Designing a minibinder against tRNA (cytidine(34)-2'-O)-methyltransferase

The target is tRNA (cytidine(34)-2'-O)-methyltransferase from Pseudomonadota, and the sequence used here may be one domain of it.
Target sequence: MGHSIDIALFEPQIPPNTGNILRLCANTQSHLHLIQPMGFEINEKTLKRAALDYITPNCYTIYPDIDTFLAKQIHKKIWCASTKANTPYHKIRYSPGNILLFGAETHGLPVNILKNYASIRIPMAPDQRSLNLSNSVAIILYHALYQNDFFNLR
Starting binder, 70 residues: QDEDELENFLDLLRFFLRVLRTMDRRYKRERGGSGSSGSPILFDDEEFKRLRRELRERIRAIRREIRELQ

Folding the sequences together gives this model.
């Protein structure tokens, strides 16, 4: 059913980060959920300008707000990536159809989301700046893919 | 403590009621033609029924937890 791991971006603000993640998701057959408002538009015109016109619309879904996304995904397990989480990402078993939810570059995830959904963090040296969003996505996604023998990726 | 746990479940109830209200409002908007050109149609009728039922089941479970703590 969900044959891979999905990625969700809450209110992404930086076009290059989202572009990199869209390419990553296309390469890994991971569906990308984009939750508005965003700092930019995603459509045929903007994808063509970014040389992402090979990405088909069935690779991503745009949601008008977080509550609509949560309603649509009520059946799915959602893991929230947060530097404030107690659980390191590598201590979780990720299953097909799980969604990895990442916060906005500028403001992260809302407190009520972090309170109500399981959260994970990437271990880092103390007192360091947070990782770039696209790097954080790649790190956790590829660990989850590894746990599932990369599904049907070669 | 039971009082802290009760407050947590009350917050959770408020959260999922908001999600339900948002889903209902979005569905109505999509069917009433108030959506703008280019807005995605996110809920077909059968999917809406299924998701709404599951969300209401989750809300009922939260209400049961609240009753058991009172």
């Amino acid at each position: 059913m969900g044959h891979s791991i999905d990625i969700a971006l809450f209110e992404p603000q930086i076009p290059p980060n989202t572009g990199n993640i869209l390419r990553l998701c296309a390469n890994t057959q991971s569906h990308l959920h984009l939750i508005q408002p965003m700092g930019f538009e995603i459509n045929e015109k903007t994808l063509k300008r970014a040389a992402l016109d090979y990405i088909t619309p069935n690779c991503y879904t745009i949601y008008p707000d977080i509550d609509t996304f949560l309603a649509k995904q009520i059946h799915k397990k959602i893991w929230c990536a947060s530097t404030k989480a107690n659980t390191p990402y590598h201590k979780i078993r990720y299953s097909p159809g799980n969604i990895l939810l990442f916060g906005a570059e500028t403001h992260g995830l809302p407190v009520n989301i972090l309170k109500n959904y399981a959260s994970i963090r990437i271990p880092m040296a103390p007192d360091q700046r947070s990782l770039n969003l696209s790097n954080s996505v790649a790190i956790i996604l590829y660990h989850a893919l590894y746990q599932n023998d990369f599904f049907n990726l070669r | 403590q039971d009082e802290d746990e009760l407050e947590n479940f009350l917050d959770l109830l408020r959260f999922f009621l908001r999600v339900l209200r948002t889903m209902d409002r979005r569905y109505k908007r999509e069917r009433g033609g108030s959506g703008s050109s280019g807005s995605p149609i996110l809920f077909d009728d059968e999917e809406f029924k299924r998701l709404r039922r599951e969300l209401r089941e989750r809300i009922r479970a939260i209400r049961r937890e609240i009753r058991e703590l009172q």
The structures and the binding outcomes below are all computed, not measured, so experiments might show something different.

The first mutant carries a single mutation, R50->S, on the binder's second helix. In the starting design, which serves as the first reference, R50 makes no steady contact with the target. The mutant comes out ahead in the prediction, by a plain margin, and becomes the new reference. S50 only grazes the target's H75, while the binder's L55, on the same helix, now also packs against the target's A71. Replacing a large charged side chain that had no steady partner probably costs little, though these small changes in contact do not fully explain the gain.

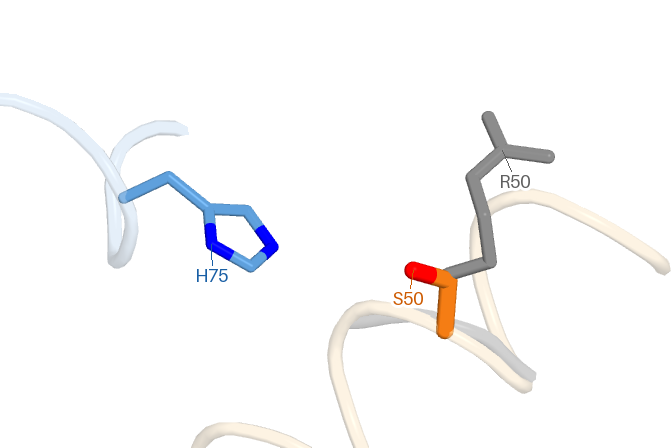
R50->S on the binder, with the old side chain in gray, the new one in orange and the target's H75 in blue. Dashes in these pictures mark polar contacts in a single prediction; the text counts only contacts that most of the models share.

The next mutant combines two mutations on helix 2, L51->A and R58->E. In the reference, L51 packs against the target's K72 and I74. R58 also packs on I74, and its side chain hydrogen-bonds to that residue's backbone. The pair is predicted to be strongly damaging, and the reference stays. The model no longer settles on a confident placement for the binder, so there are no new contacts to read. Alanine offers less greasy surface than leucine, and glutamate reverses arginine's charge. Either change could plausibly hurt, and this mutant cannot separate them.

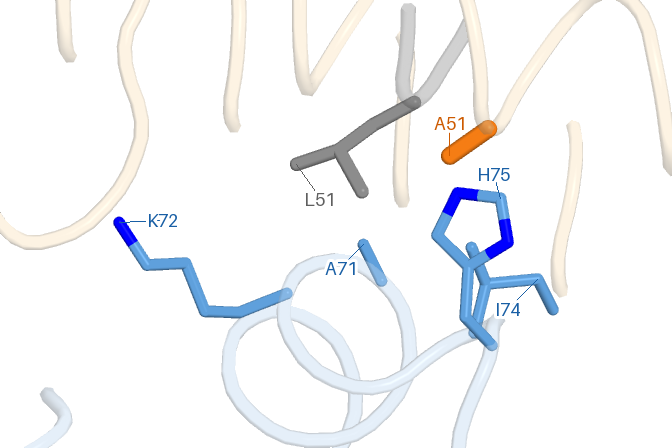
L51->A laid onto the earlier design's pose, near the target's A71, K72, I74 and H75.

R26->F is tried alone. R26 lies toward the end of the binder's first helix, where it packs against the target's P64. The mutant scores far below the reference, which is kept, and its pose is too uncertain to show what F26 touches. The lost contact does not account for so large a drop, since an aromatic ring can also pack against a proline.

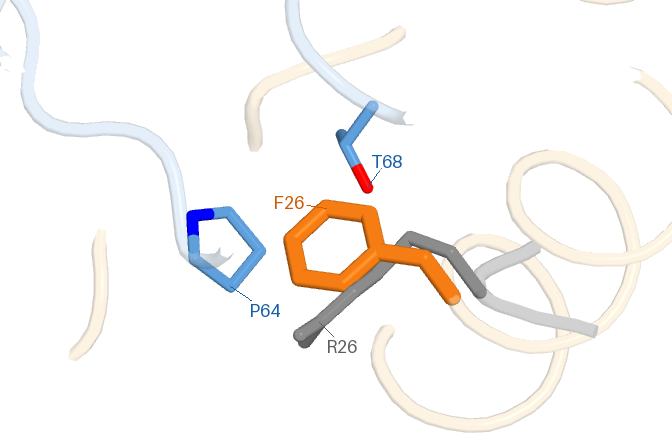
R26->F on the binder, beside the target's P64 and T68.

Another mutant puts a different aromatic residue at the same place, R26->W, and adds E54->Q on helix 2. In the reference, R26 packs on the target's P64, and E54 packs against I74 and H75. The modelled interaction gets much weaker, so neither mutation is carried forward. No reliable contacts can be read for W26 or Q54. Both mutations remove a charge, which may matter, but the result belongs to the pair.

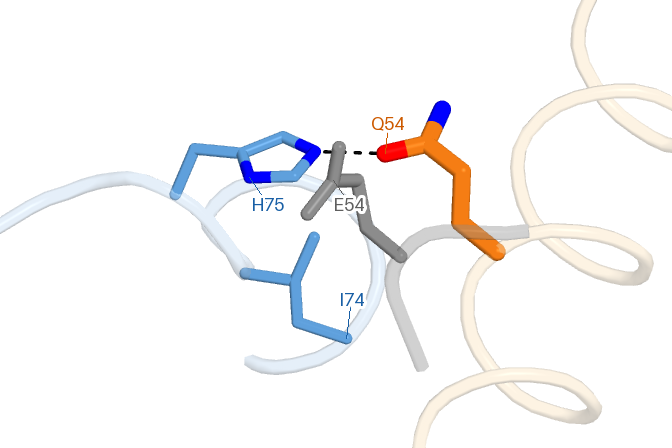
E54->Q on the binder, facing the target's I74 and H75.

Two charged positions on helix 1 change together in the next mutant, D11->Q and R18->M. In the reference each forms a salt bridge, D11 with the target's K115 and R18 with the target's D67. The mutant falls far behind in the prediction, and the reference is unchanged. The binder's placement is again unclear. Glutamine is polar but uncharged, and methionine is greasy, so neither can restore the salt bridge it replaces. That is a likely reason for the drop, though the shares of the two mutations remain unknown.

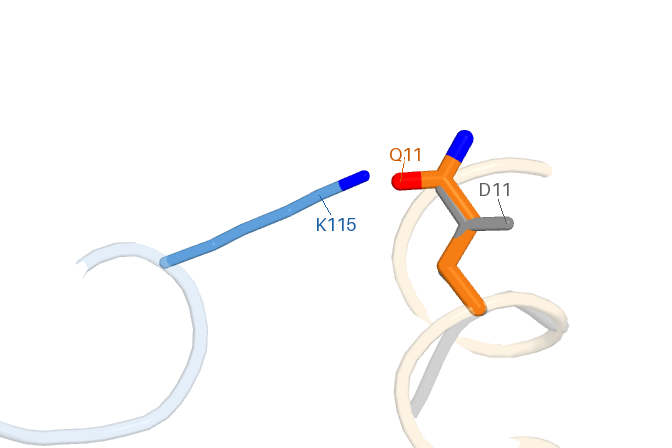
D11->Q laid onto the earlier design's pose, near the target's K115.

R18 changes again in a mutant that pairs R18->L with F43->D. R18 holds its salt bridge to the target's D67, while F43, in the loop between the binder's helices, packs on the target's T68 and K72. This pair is expected to hurt badly, and the reference stands. With no dependable pose, the fate of each contact is unknown. Leucine cannot pair with the negative charge of D67, and aspartate gives up the broad aromatic surface of F43. Both losses may contribute.

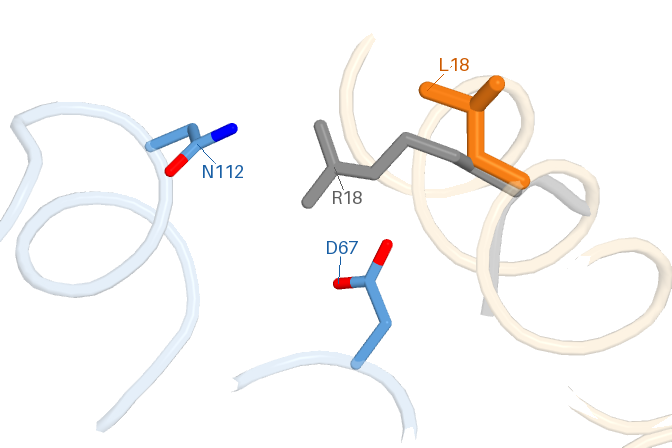
R18->L laid onto the earlier design's pose, near the target's D67 and N112.

The next mutant joins N8->W, near the start of helix 1, with T22->L, further along it. N8 makes only slight contact with the target's K115. T22 hydrogen-bonds to the target's D67 and packs against it. The prediction puts this mutant far below the reference, and both mutations are dropped. The model offers no trustworthy view of W8 or L22. Leucine cannot hydrogen-bond through its side chain, so losing the polar partner of D67 is one plausible cause, but the bulky tryptophan cannot be ruled out.

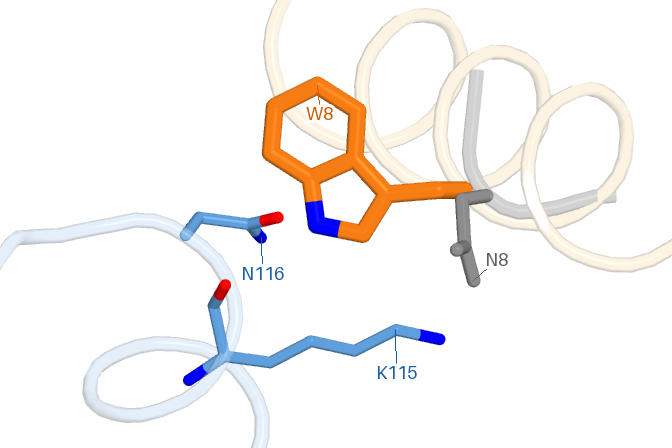
N8->W laid onto the earlier design's pose, near the target's K115 and N116.

F15->A and V19->M alter two greasy positions on helix 1. F15 has the widest reach in the reference, packing against the target's L70, N112, I113, N116 and Y117. V19 packs on D67, L70 and A71. The double mutant is predicted to be highly damaging, and the reference remains in place. The complex is not placed with confidence. Alanine keeps very little of phenylalanine's surface, which is probably a serious loss here. Methionine is still greasy, and its own effect cannot be judged from this pair.

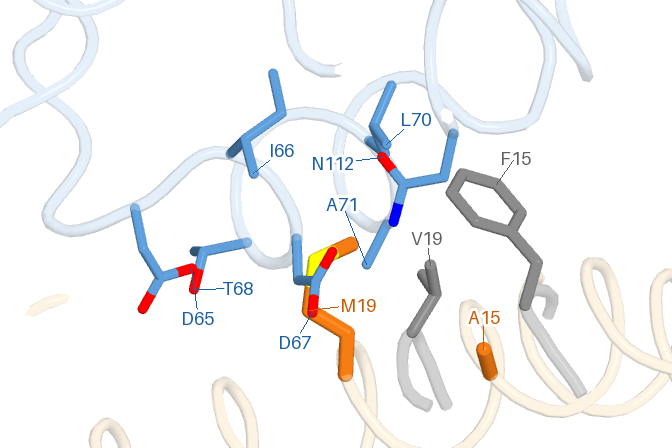
F15->A and V19->M laid onto the earlier design's pose, near target residues including D67, L70, A71 and N112.

Two glutamates on helix 2 are changed next, E47->Q and E54->D. E47 packs on the target's K72 and forms a salt bridge with it, while E54 packs on I74 and H75. The modelled interaction weakens greatly, and the reference is retained. The new side chains cannot be placed reliably. Glutamine keeps much of glutamate's shape but loses the charge that suits K72, whereas aspartate keeps the charge on a shorter side chain. Either could be at fault.

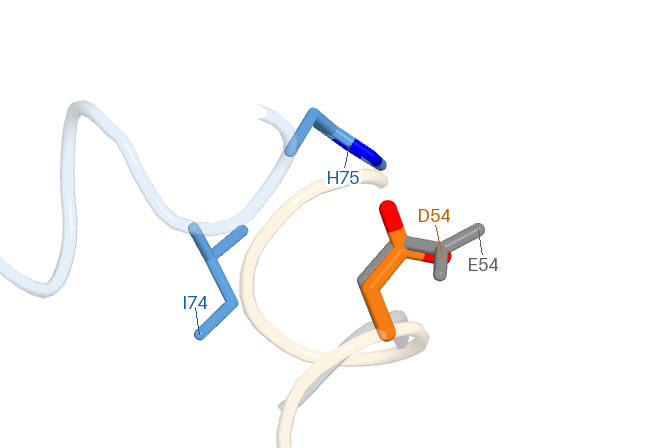
E54->D laid onto the earlier design's pose, near the target's I74 and H75.

R18->I now tests the helix 1 arginine alone. In the reference, R18 forms a salt bridge with the target's D67. The mutant scores far below the reference, which does not change. Its pose is not clear enough to show any replacement contact. Here the loss can be assigned to position 18, and the simplest inference is that a greasy side chain cannot replace a positive charge beside D67.

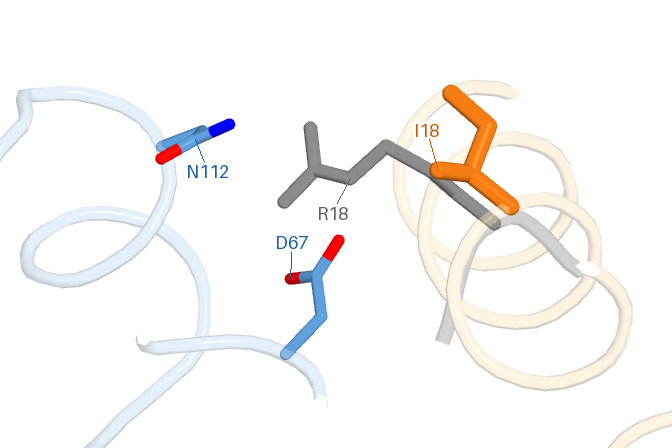
R18->I laid onto the earlier design's pose, near the target's D67 and N112.

L51->D is another single mutation, on helix 2. L51 packs against the target's K72 and I74. The prediction drops steeply, and the reference is kept. No settled pose emerges for D51. Aspartate might seem attractive beside the positive K72, but it is small and charged and a poor match for greasy I74. Losing leucine's greasy surface is therefore the likelier explanation.

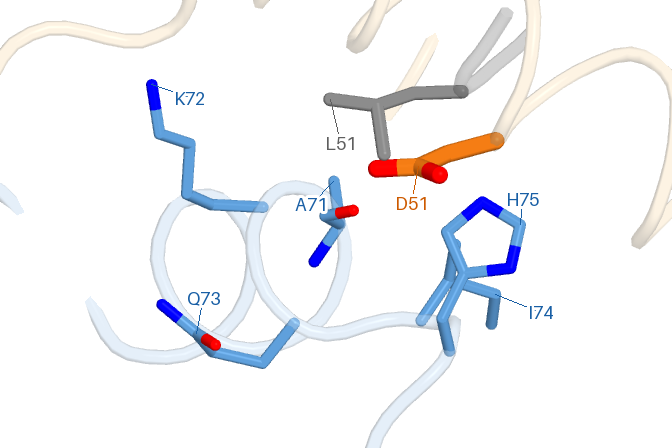
L51->D laid onto the earlier design's pose, near the target's A71, K72, Q73, I74 and H75.

E54->L and R58->Y are then combined on helix 2. E54 packs on the target's I74 and H75. R58 packs on I74 and hydrogen-bonds to its backbone through its side chain. The double mutant is expected to do far worse than the reference, so neither mutation is adopted. Its contacts remain undetermined. Leucine and tyrosine could both pack near I74, so the old contacts alone do not explain the size of the loss. Both mutations remove a charge, which may be part of it.

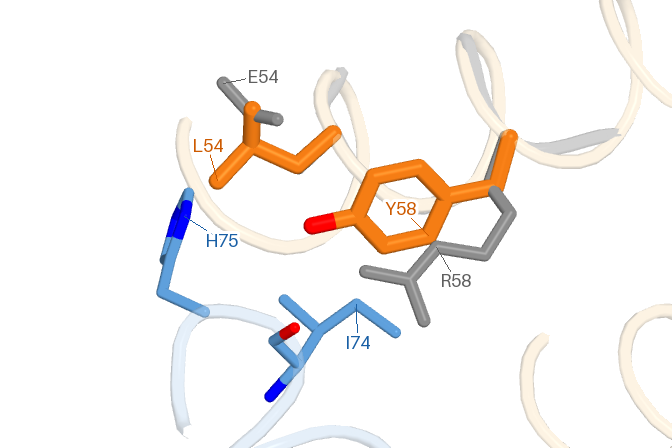
E54->L and R58->Y laid onto the earlier design's pose, near the target's I74 and H75.

F16->L replaces one greasy residue with another on helix 1. In the reference, F16 makes only light contact with the target's I74 and Y117. The mutant comes out behind in the prediction, by a plain but not large margin, and the reference holds. This time the pose can be read: L16 has no steady contact with the target, and L55 no longer packs on the target's A71. Leucine lacks the aromatic ring, which probably accounts for the loss of the light contacts.

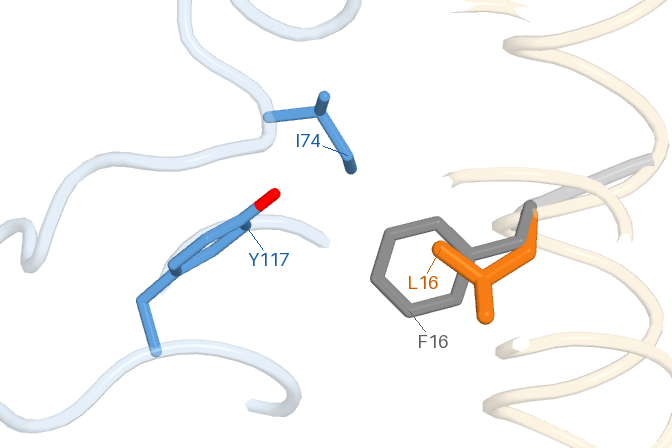
F16->L on the binder, near the target's I74 and Y117.

Another double mutant joins T22->A on helix 1 with L51->N on helix 2. T22 hydrogen-bonds to the target's D67 and packs on it, and L51 packs on K72 and I74. The pair is predicted to be severely damaging, leaving the reference as it was. The model cannot position this binder with confidence. Alanine lacks threonine's hydroxyl, and asparagine replaces a greasy side chain with a polar one. Both changes remove something the reference uses, but their effects are not separated.

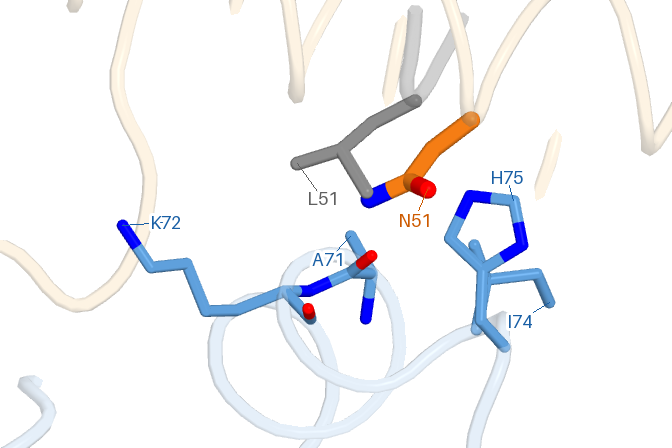
L51->N laid onto the earlier design's pose, near the target's A71, K72, I74 and H75.

L42->A is made alone, in the loop between the helices. L42 forms a hydrogen bond to the target's K72 through its own backbone. The mutant lands far behind the reference, which stays. Nothing firm can be said about where A42 sits. Alanine also has a backbone able to form such a bond, so that contact does not explain the result. The loss of leucine's greasy bulk may matter more.

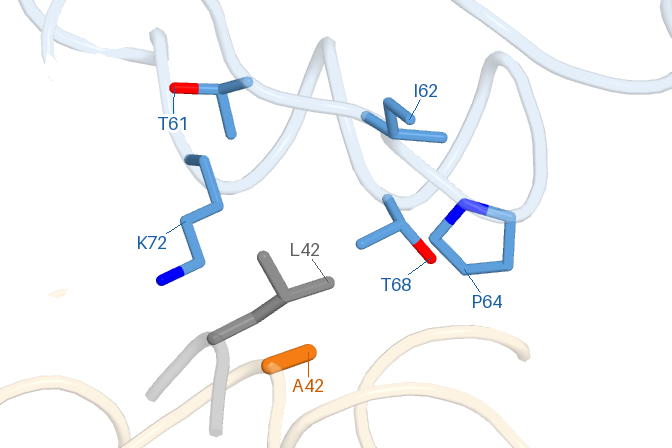
L42->A on the binder, near the target's T61, P64, T68 and K72.

Two helix 1 positions change in the next mutant, L12->K and R26->F. L12 packs on the target's N116, and R26 packs on P64. The mutant scores far above the reference and replaces it. K12 now hydrogen-bonds to N116, and F26 packs on both P64 and T68. Lysine probably suits polar N116 better than leucine does. Yet R26->F came out far behind when made alone, so the gain cannot be credited to that mutation by itself, and L12->K has not been tested separately.

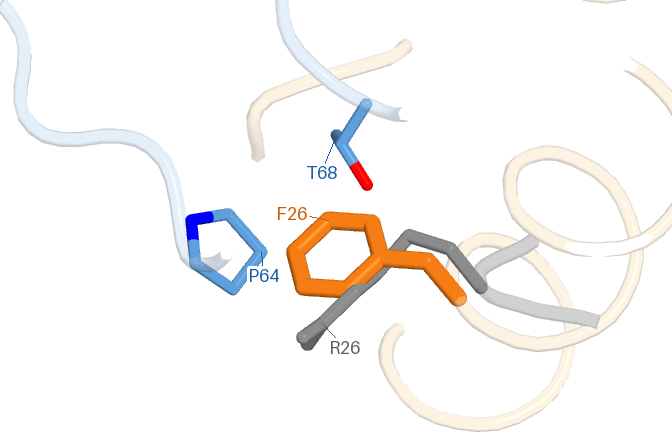
R26->F on the binder, near the target's P64 and T68.

The overall best design is this last mutant, which carries R50->S, L12->K and R26->F and is predicted to be far better than the starting design.
Best design: QDEDELENFLDKLRFFLRVLRTMDRFYKRERGGSGSSGSPILFDDEEFKSLRRELRERIRAIRREIRELQ

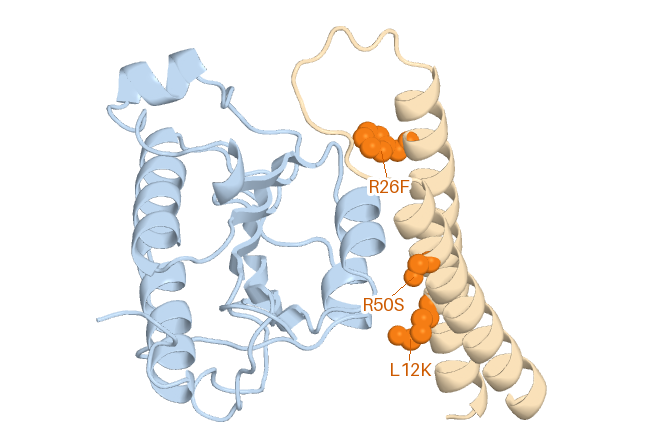
The whole complex, with the target in pale blue, the binder in pale orange and the side chains that differ from the start shown as orange spheres.

For this target, the predictions favor a binder whose first helix sets greasy residues against L70, A71 and I113, with polar or charged ones beside them. F15, V19 and M23 supply the greasy contacts. Cutting F15 back to alanine looks risky, though it was tried only alongside V19->M. Position 18 should carry a positive charge for the target's D67: methionine, leucine and isoleucine all fell far behind, and isoleucine did so alone. T22 also serves D67, and its two replacements, neither able to hydrogen-bond through its side chain, failed only in pairs.

On the second helix, position 51 wants a greasy side chain against K72 and I74. Alanine, aspartate and asparagine all fared badly there, aspartate on its own. E47, E54 and R58 are best kept, with less certainty, because their mutations always came in pairs. In the loop, L42 should keep its bulk, and F43 is probably best left aromatic. F16->L cost less than most changes.

Position 50, which had no steady contact, favors a small polar residue over arginine. Position 26 calls for the most caution: phenylalanine failed alone but succeeded alongside lysine at position 12, so the predictions support the two together, not either one alone.